# Editing a nanobody against a Synechocystis DUF952 protein

The target is a DUF952 domain-containing protein from Synechocystis, possibly a single domain of it. The nanobody (VHH) sits on a site made mostly of helices and loops.

Target sequence: MAIIFHIAEVPQWALAQQRGQYEADSLAEVGFIHGATASQLPKVAHTFYAGRDGLLLLEIDSERLTSQVRWEAPVHPQTIEDINHLNQEVFPHIYGAVNLGAVVSVRPLQWQQEGFNIR

Starting nanobody: DVQLVESGGGSVQAGGSLRLSCAASGKTSSIIVMGWFRQAPGKEREGVAAGTTSGVATYYADSVKGRFTVSLDNAENTVYLQMNSLKPEDTALYYCAASVDPSALGLPEKAFKYWGQGTQVTVSS

A model of the two together, with the target as the first chain:
Amino acid sequence: MAIIFHIAEVPQWALAQQRGQYEADSLAEVGFIHGATASQLPKVAHTFYAGRDGLLLLEIDSERLTSQVRWEAPVHPQTIEDINHLNQEVFPHIYGAVNLGAVVSVRPLQWQQEGFNIR
Amino acid sequence: DVQLVESGGGSVQAGGSLRLSCAASGKTSSIIVMGWFRQAPGKEREGVAAGTTSGVATYYADSVKGRFTVSLDNAENTVYLQMNSLKPEDTALYYCAASVDPSALGLPEKAFKYWGQGTQVTVSS
């Protein structure tokens, strides 16, 4: 079982339940949905979402995904020390919609004082 | 359903400074990256600078590092581009752009869903 995580907005997750699959806006924009491992998740959440509310953490079993997962460095890093150790780190990218059967848990991602409660 | 409005463009002599502003309005709550692109006549549009709306991370094209600074004011949904030590080759139409996707911080044009109409910057020698 290879677990990856995705940070979703509450309205987008609600829409996914009506449609039968989850499609982040990035899928149309760059061709994949951005994911993270458990160890990568705290930095991603802080870097992009600090102070935000209305977020959900989707726990995804990548072995149940019908879409391909590719482990890739962020796109076109020229000098990437400003972005999360990108020369040495790869992230899971989901190339297609997330079938709901692959989502093994959904929980609130809440900003509390100076950090998210990621457990 | 997001509108981006740039301001602050103009003419300046080489070595001078300008500060661009971009105000976002509408359904801005999902925006996590804002940035700046530019297009000189006869050239393809290129990324200049971007920052996360959290304020935690920024990214700069090599050609502007050390001269340009991006900053964001989340309370006003506004991104700024401070341009110092301007050169004639910085002359371009500057566009504000916004994205809901983390990949946008590296300035791939396709990751930006929302675009302003542009503000002209002209740097004379």

Numbering is sequential along each chain, with no antibody scheme applied. At the start, CDR1 and CDR2 cover the target stretch from H46 to R52, including the aromatic F48 and Y49. CDR3 reaches both target F48 and an acidic patch around D25 and E29. All structures and outcomes here are model predictions, not experimental measurements.

Each step is built on, and compared with, the best design so far, called the incumbent.

## 1. Position 102

Changing P to E at position 102, in CDR3, gives a predicted gain. Proline rests against target F48. Glutamate keeps that contact, adds packing against target H34 and hydrogen bonds to target Y49. Its reach and polar tip probably explain the gain, which comes even though binder L105 leaves target I83. The edit is kept.

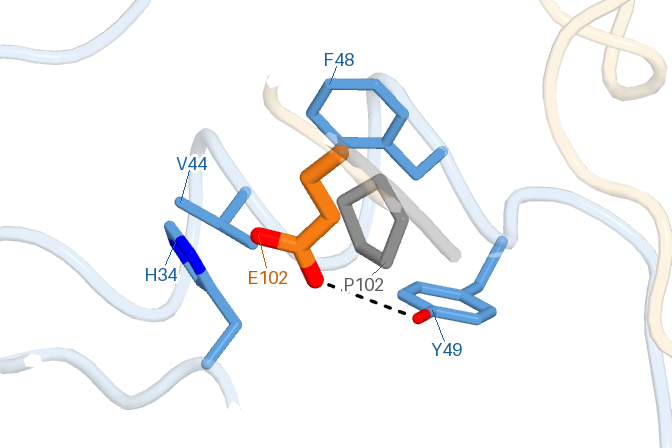
P to E at position 102, with the old side chain gray, the new one orange, and target H34, F48 and Y49 blue. In every panel, a dashed line is a polar contact in that particular model; the text goes by what most predictions agree on, which may be fewer bonds.

## 2. Positions 100 and 101

V to N at position 100 and D to N at position 101 bring a large predicted gain. In CDR3, N100 keeps valine's packing against target D25 and adds a hydrogen bond to it. Position 101 trades contact with target V30 for packing against S26 and a hydrogen bond to E29. Binder K113 also moves from target E29 into a salt bridge with D25.

Neutral amides plausibly suit this patch because they donate hydrogen bonds to carboxylates, which aspartate would repel. Neither edit can be credited alone, and both carry forward.

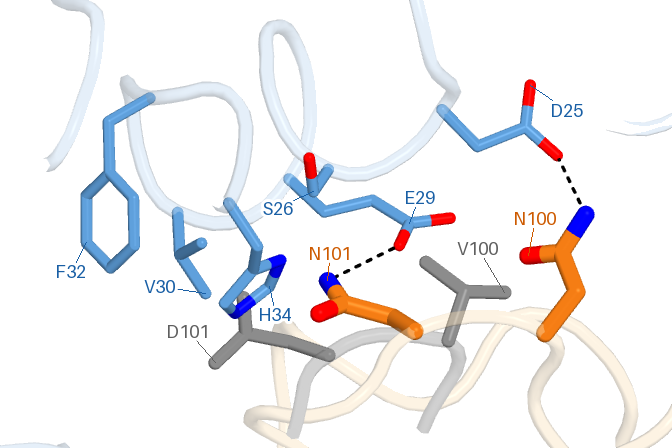
V to N at position 100 and D to N at position 101, beside target D25, S26 and E29.

## 3. Positions 105 and 110

With L to D at position 105 and K to N at position 110, predicted affinity decreases. CDR3's L105 lies against target F48 and H76, while aspartate retains only F48. Binder K110 leans on target V30, which the shorter asparagine only grazes. Lost nonpolar packing could explain a cost at either position, and the incumbent stays.

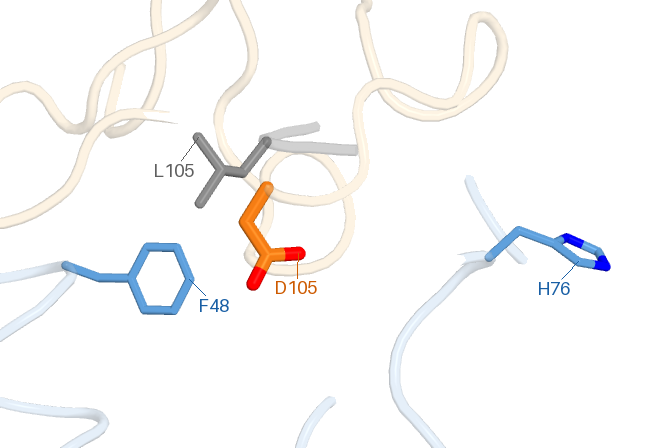
L to D at position 105, with target F48 and H76.

## 4. Positions 30 and 102

S to Y at position 30 plus E to N at position 102 produces a large predicted loss. In CDR1, tyrosine packs against target E9 and P11, where serine only skims E9 and R52. Binder N102 hydrogen bonds to target H34 but loses all contact with Y49. The shorter side chain is a likely culprit, though the tyrosine may contribute.

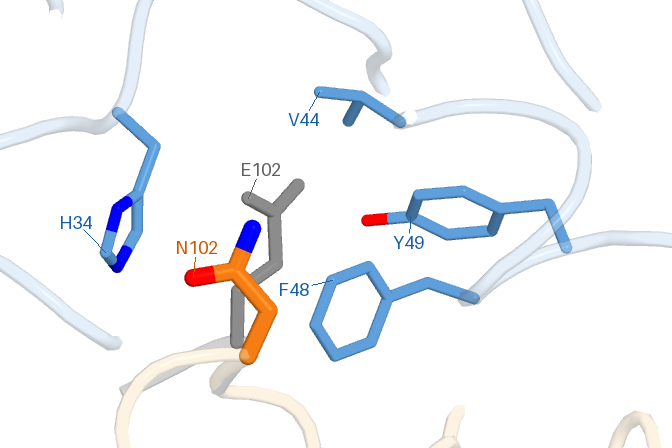
E to N at position 102, with target H34, F48 and Y49.

## 5. Positions 100 and 105

Predicted affinity decreases sharply with N to I at position 100 and L to T at position 105. The variant cannot be placed reliably on the target, so its contacts are unknown. Chemically, isoleucine cannot reproduce asparagine's hydrogen bond to target D25, and threonine offers less nonpolar surface than leucine to target F48 and H76.

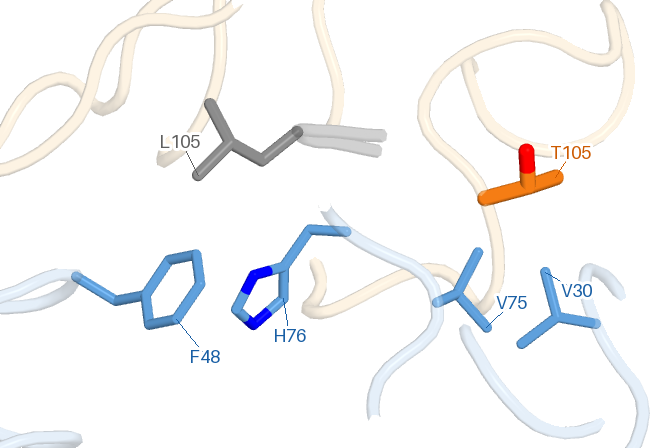
L to T at position 105, with the variant overlaid on the earlier design's pose near target F48 and H76.

## 6. Positions 104 and 112

A to G at position 104 and F to Y at position 112 yield a predicted gain. Neither CDR3 position touches the target consistently, before or after. Elsewhere, binder N101 gains packing against target H34, while binder Y59 and E102 lose packing against target P77 and Y49, respectively. These contacts do not explain the gain, although a change in loop shape is possible. Both edits join the incumbent.

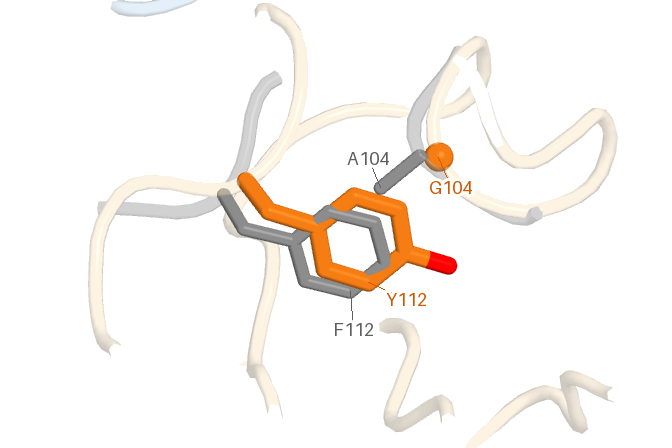
A to G at position 104 and F to Y at position 112, with no target residue near enough to draw.

## 7. Positions 54 and 100

S to A at position 54 together with N to P at position 100 gives a predicted loss. In CDR2, alanine still touches target A50 but lacks serine's hydrogen bond to the target T47 backbone. Proline sits against target D25 and E29 without asparagine's hydrogen bond to D25. It has no donor to offer those acids, which may matter, but the two effects are not separated.

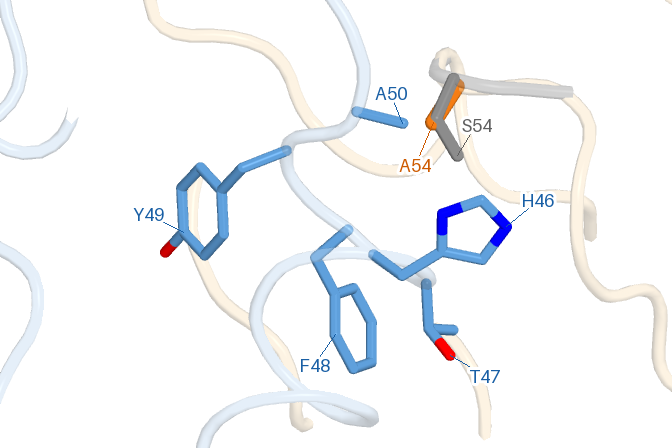
S to A at position 54, near target T47 and A50.

## 8. Positions 54 and 106

S to F at position 54 and G to Q at position 106 cause a large predicted loss. Phenylalanine gives up the hydrogen bond to target T47 and spreads over A50 and G51. In CDR3, glutamine meets target V75, whereas glycine just brushes H76. Extra bulk at either position, or the loss of glycine's flexibility, could be responsible.

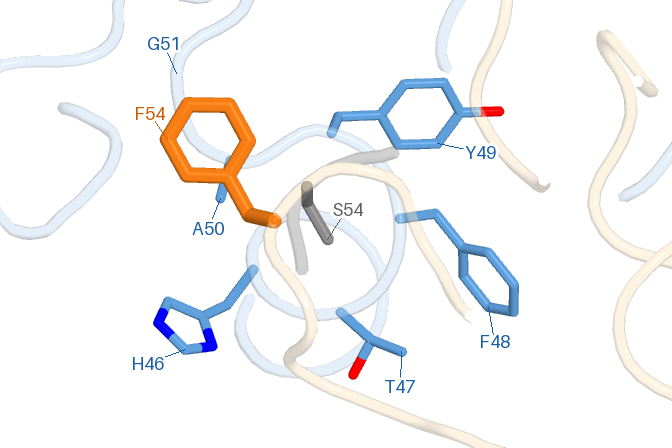
S to F at position 54, near target T47, A50 and G51.

## 9. Position 105

On its own, L to N at position 105 sharply decreases predicted affinity. Leucine packs against target F48, and the asparagine variant has no dependable modelled placement. This edit isolates position 105 and suggests that the aromatic ring needs a hydrophobic partner there, which also fits the aspartate and threonine results.

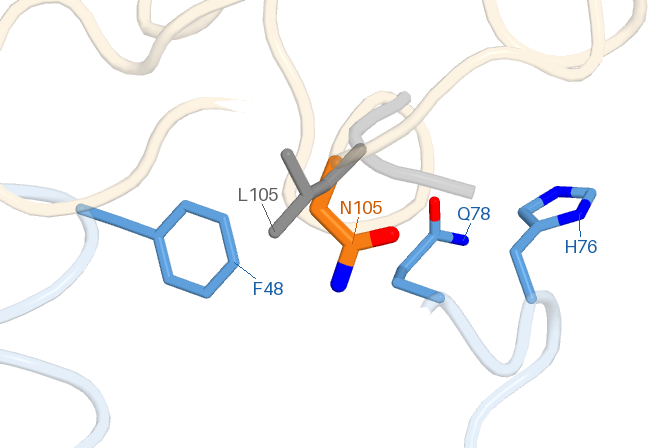
L to N at position 105, with target F48, H76 and Q78.

## 10. Positions 56 and 100

Combining V to F at position 56 with N to H at position 100 decreases predicted affinity. In CDR2, valine covers target H46 and T47, while phenylalanine covers H46 and A50, a residue that binder S54 stops touching. Histidine stays against target D25 but hydrogen bonds to E29 instead. Either the rearranged packing or the switched partner may be the cost.

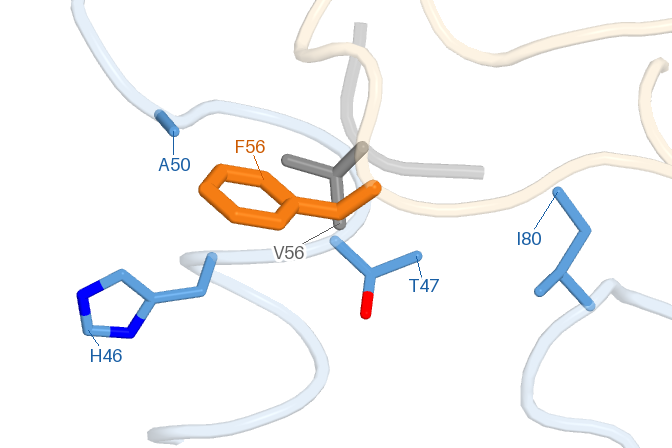
V to F at position 56, with target H46, T47 and A50.

## 11. Positions 32 and 105

I to W at position 32 and L to V at position 105 lead to a large predicted loss. In the incumbent, CDR1's I32 lies against target F48 and Y49, and binder L105 also meets F48. The variant's position on the target is too uncertain to read contacts from. Both replacements are hydrophobic, so size and shape probably matter too: tryptophan may be too bulky, or valine too short.

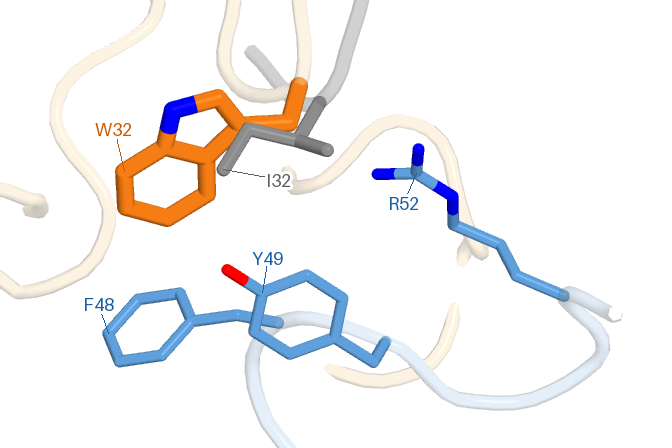
I to W at position 32, with target F48, Y49 and R52.

## 12. Position 54

S to P at position 54 leaves predicted affinity essentially unchanged. Proline loses the hydrogen bond to the target T47 backbone but extends the packing from A50 to F48 and Y49. Binder N100 also loses packing against target D25. The added packing may offset these losses, so serine's hydrogen bond looks replaceable. The incumbent keeps serine.

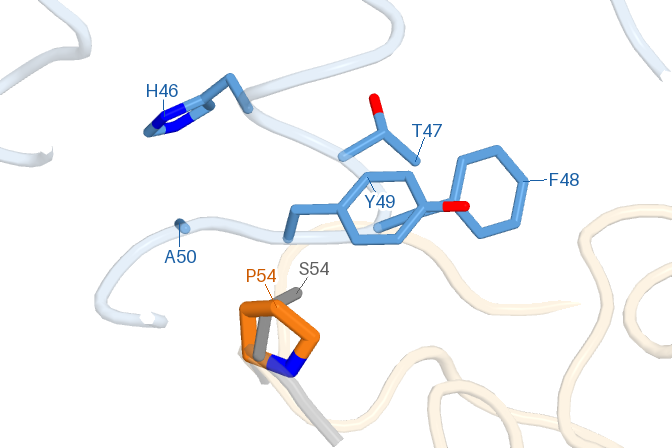
S to P at position 54, beside target T47, F48, Y49 and A50.

## 13. Positions 31 and 102

With I to Q at position 31 and E to S at position 102, the result is a large predicted loss. Position 31, in CDR1, only grazes target R52 either way. Serine touches target F48 and hydrogen bonds to H34, but the bond to Y49 disappears, as does binder S103's backbone bond to target H34. As in step 4, bonding to H34 seems a poor substitute for reaching Y49, though neither step isolates position 102.

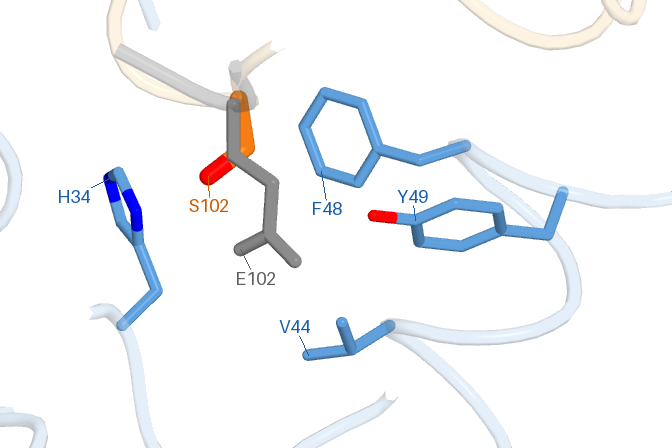
E to S at position 102, with target H34, F48 and Y49.

## 14. Positions 101 and 102

N to D at position 101 and E to P at position 102 restore the starting residues there, and predicted affinity decreases steeply. The hydrogen bonds to target E29 and Y49 vanish, although aspartate makes one to H34. Binder S103 also loses its packing against target V30 and its backbone bond to H34. The edited positions keep their packing partners, so the polar interactions are probably what counts.

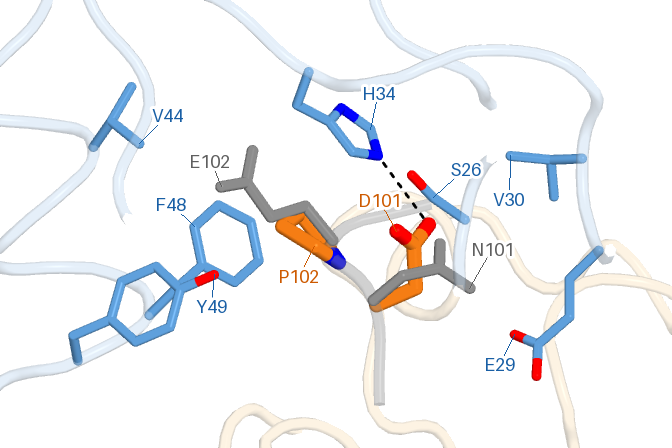
N to D at position 101 and E to P at position 102, with target E29, H34, F48 and Y49.

## 15. Position 111

A to D at position 111 gives a large predicted loss. This CDR3 alanine lies at the fringe of target E29 and V30, and aspartate packs against V30. Binder K113 gains a salt bridge to target E29, but binder N100, N101 and S103 lose packing against target D25, H34 and V30, respectively. A negative charge beside the acidic patch plausibly unsettles the loop.

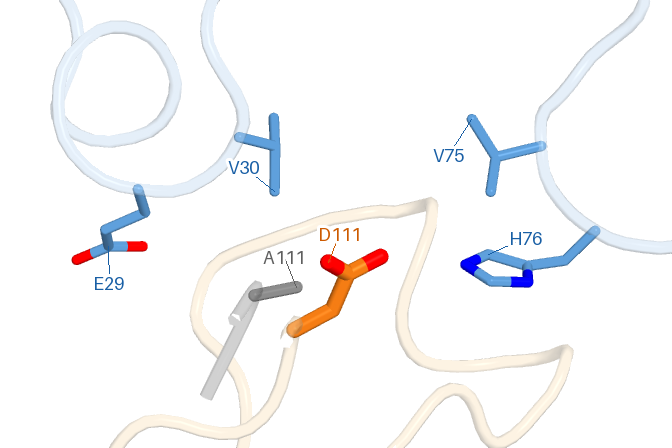
A to D at position 111, near target E29 and V30.

## 16. Positions 101 and 103

N to F at position 101 and S to R at position 103 greatly decrease predicted affinity. In the incumbent, N101 hydrogen bonds to target E29, while S103 rests on target V30 and bonds to H34 through both backbone and side chain. No trustworthy placement emerges for the variant. The larger residues may not fit this polar network, even though arginine's charge complements the nearby acids.

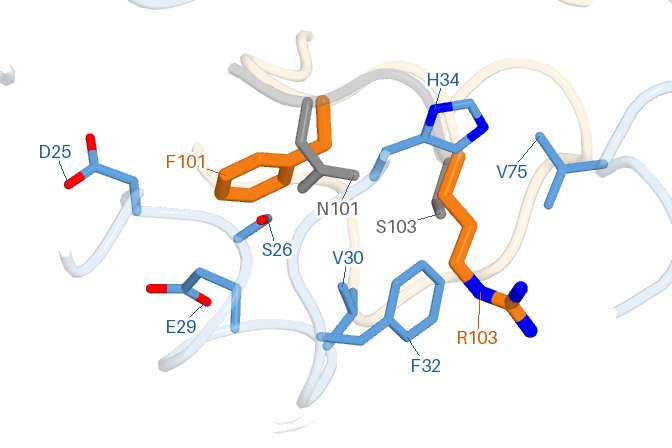
N to F at position 101 and S to R at position 103, with target E29, V30 and H34.

## 17. Positions 106 and 110

G to P at position 106 with K to Q at position 110 results in a predicted loss. Proline reaches target V75, where glycine only skirts H76. Glutamine loses lysine's packing against target V30 and removes a positive charge near E29. That change or a stiffer CDR3 could explain the result, and neither edit is kept.

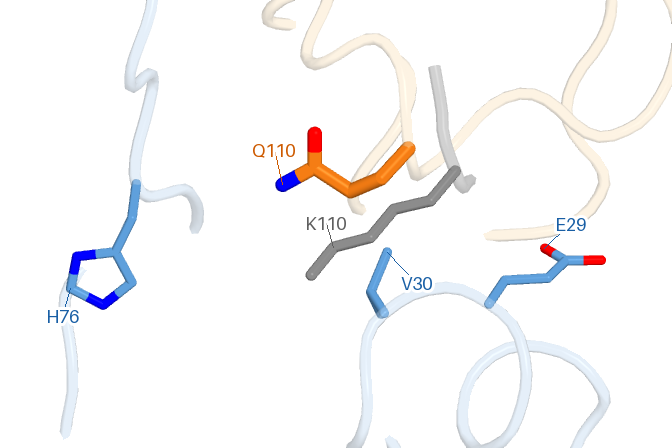
K to Q at position 110, near target E29, V30 and H76.

## The final design and what the predictions favor

The best design is the incumbent from step 6, a large predicted gain over the start. Its edits all lie in CDR3: V to N at position 100, D to N at position 101, P to E at position 102, A to G at position 104 and F to Y at position 112.

Final nanobody: DVQLVESGGGSVQAGGSLRLSCAASGKTSSIIVMGWFRQAPGKEREGVAAGTTSGVATYYADSVKGRFTVSLDNAENTVYLQMNSLKPEDTALYYCAASNNESGLGLPEKAYKYWGQGTQVTVSS

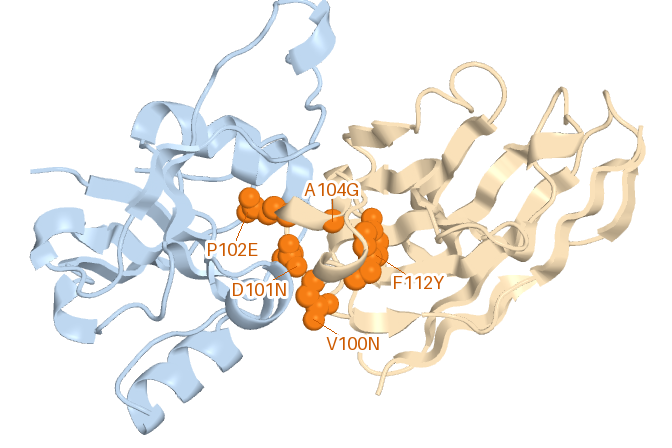
The final complex, with the target pale blue, the binder pale orange and the side chains that differ from the start as orange spheres.

Around target F48, the predictions favor well-fitted hydrophobic side chains, supplied by binder I32, V33 and L105, with the most direct evidence for L105. They also favor glutamate at binder position 102, long enough to hydrogen bond to target Y49. Binder T52, S54 and V56 cover the target surface around T47, and position 54 tolerates proline.

At target D25 and E29, the predictions favor neutral hydrogen bond donors at binder positions 100 and 101, with K113 supplying a salt bridge. The small, polar binder S103 engages target H34, and binder K110 leans on target V30. Binder G104 and Y112 are favored as a pair, for reasons the contacts leave open.

The predictions argue against negative charge near the acidic patch, especially at binder position 111, against shorter side chains at 102, and against polar or smaller ones at 105. Added bulk at binder positions 32, 54, 56, 101 and 103, and replacing G106, also look risky, though those edits appear only in combination with others.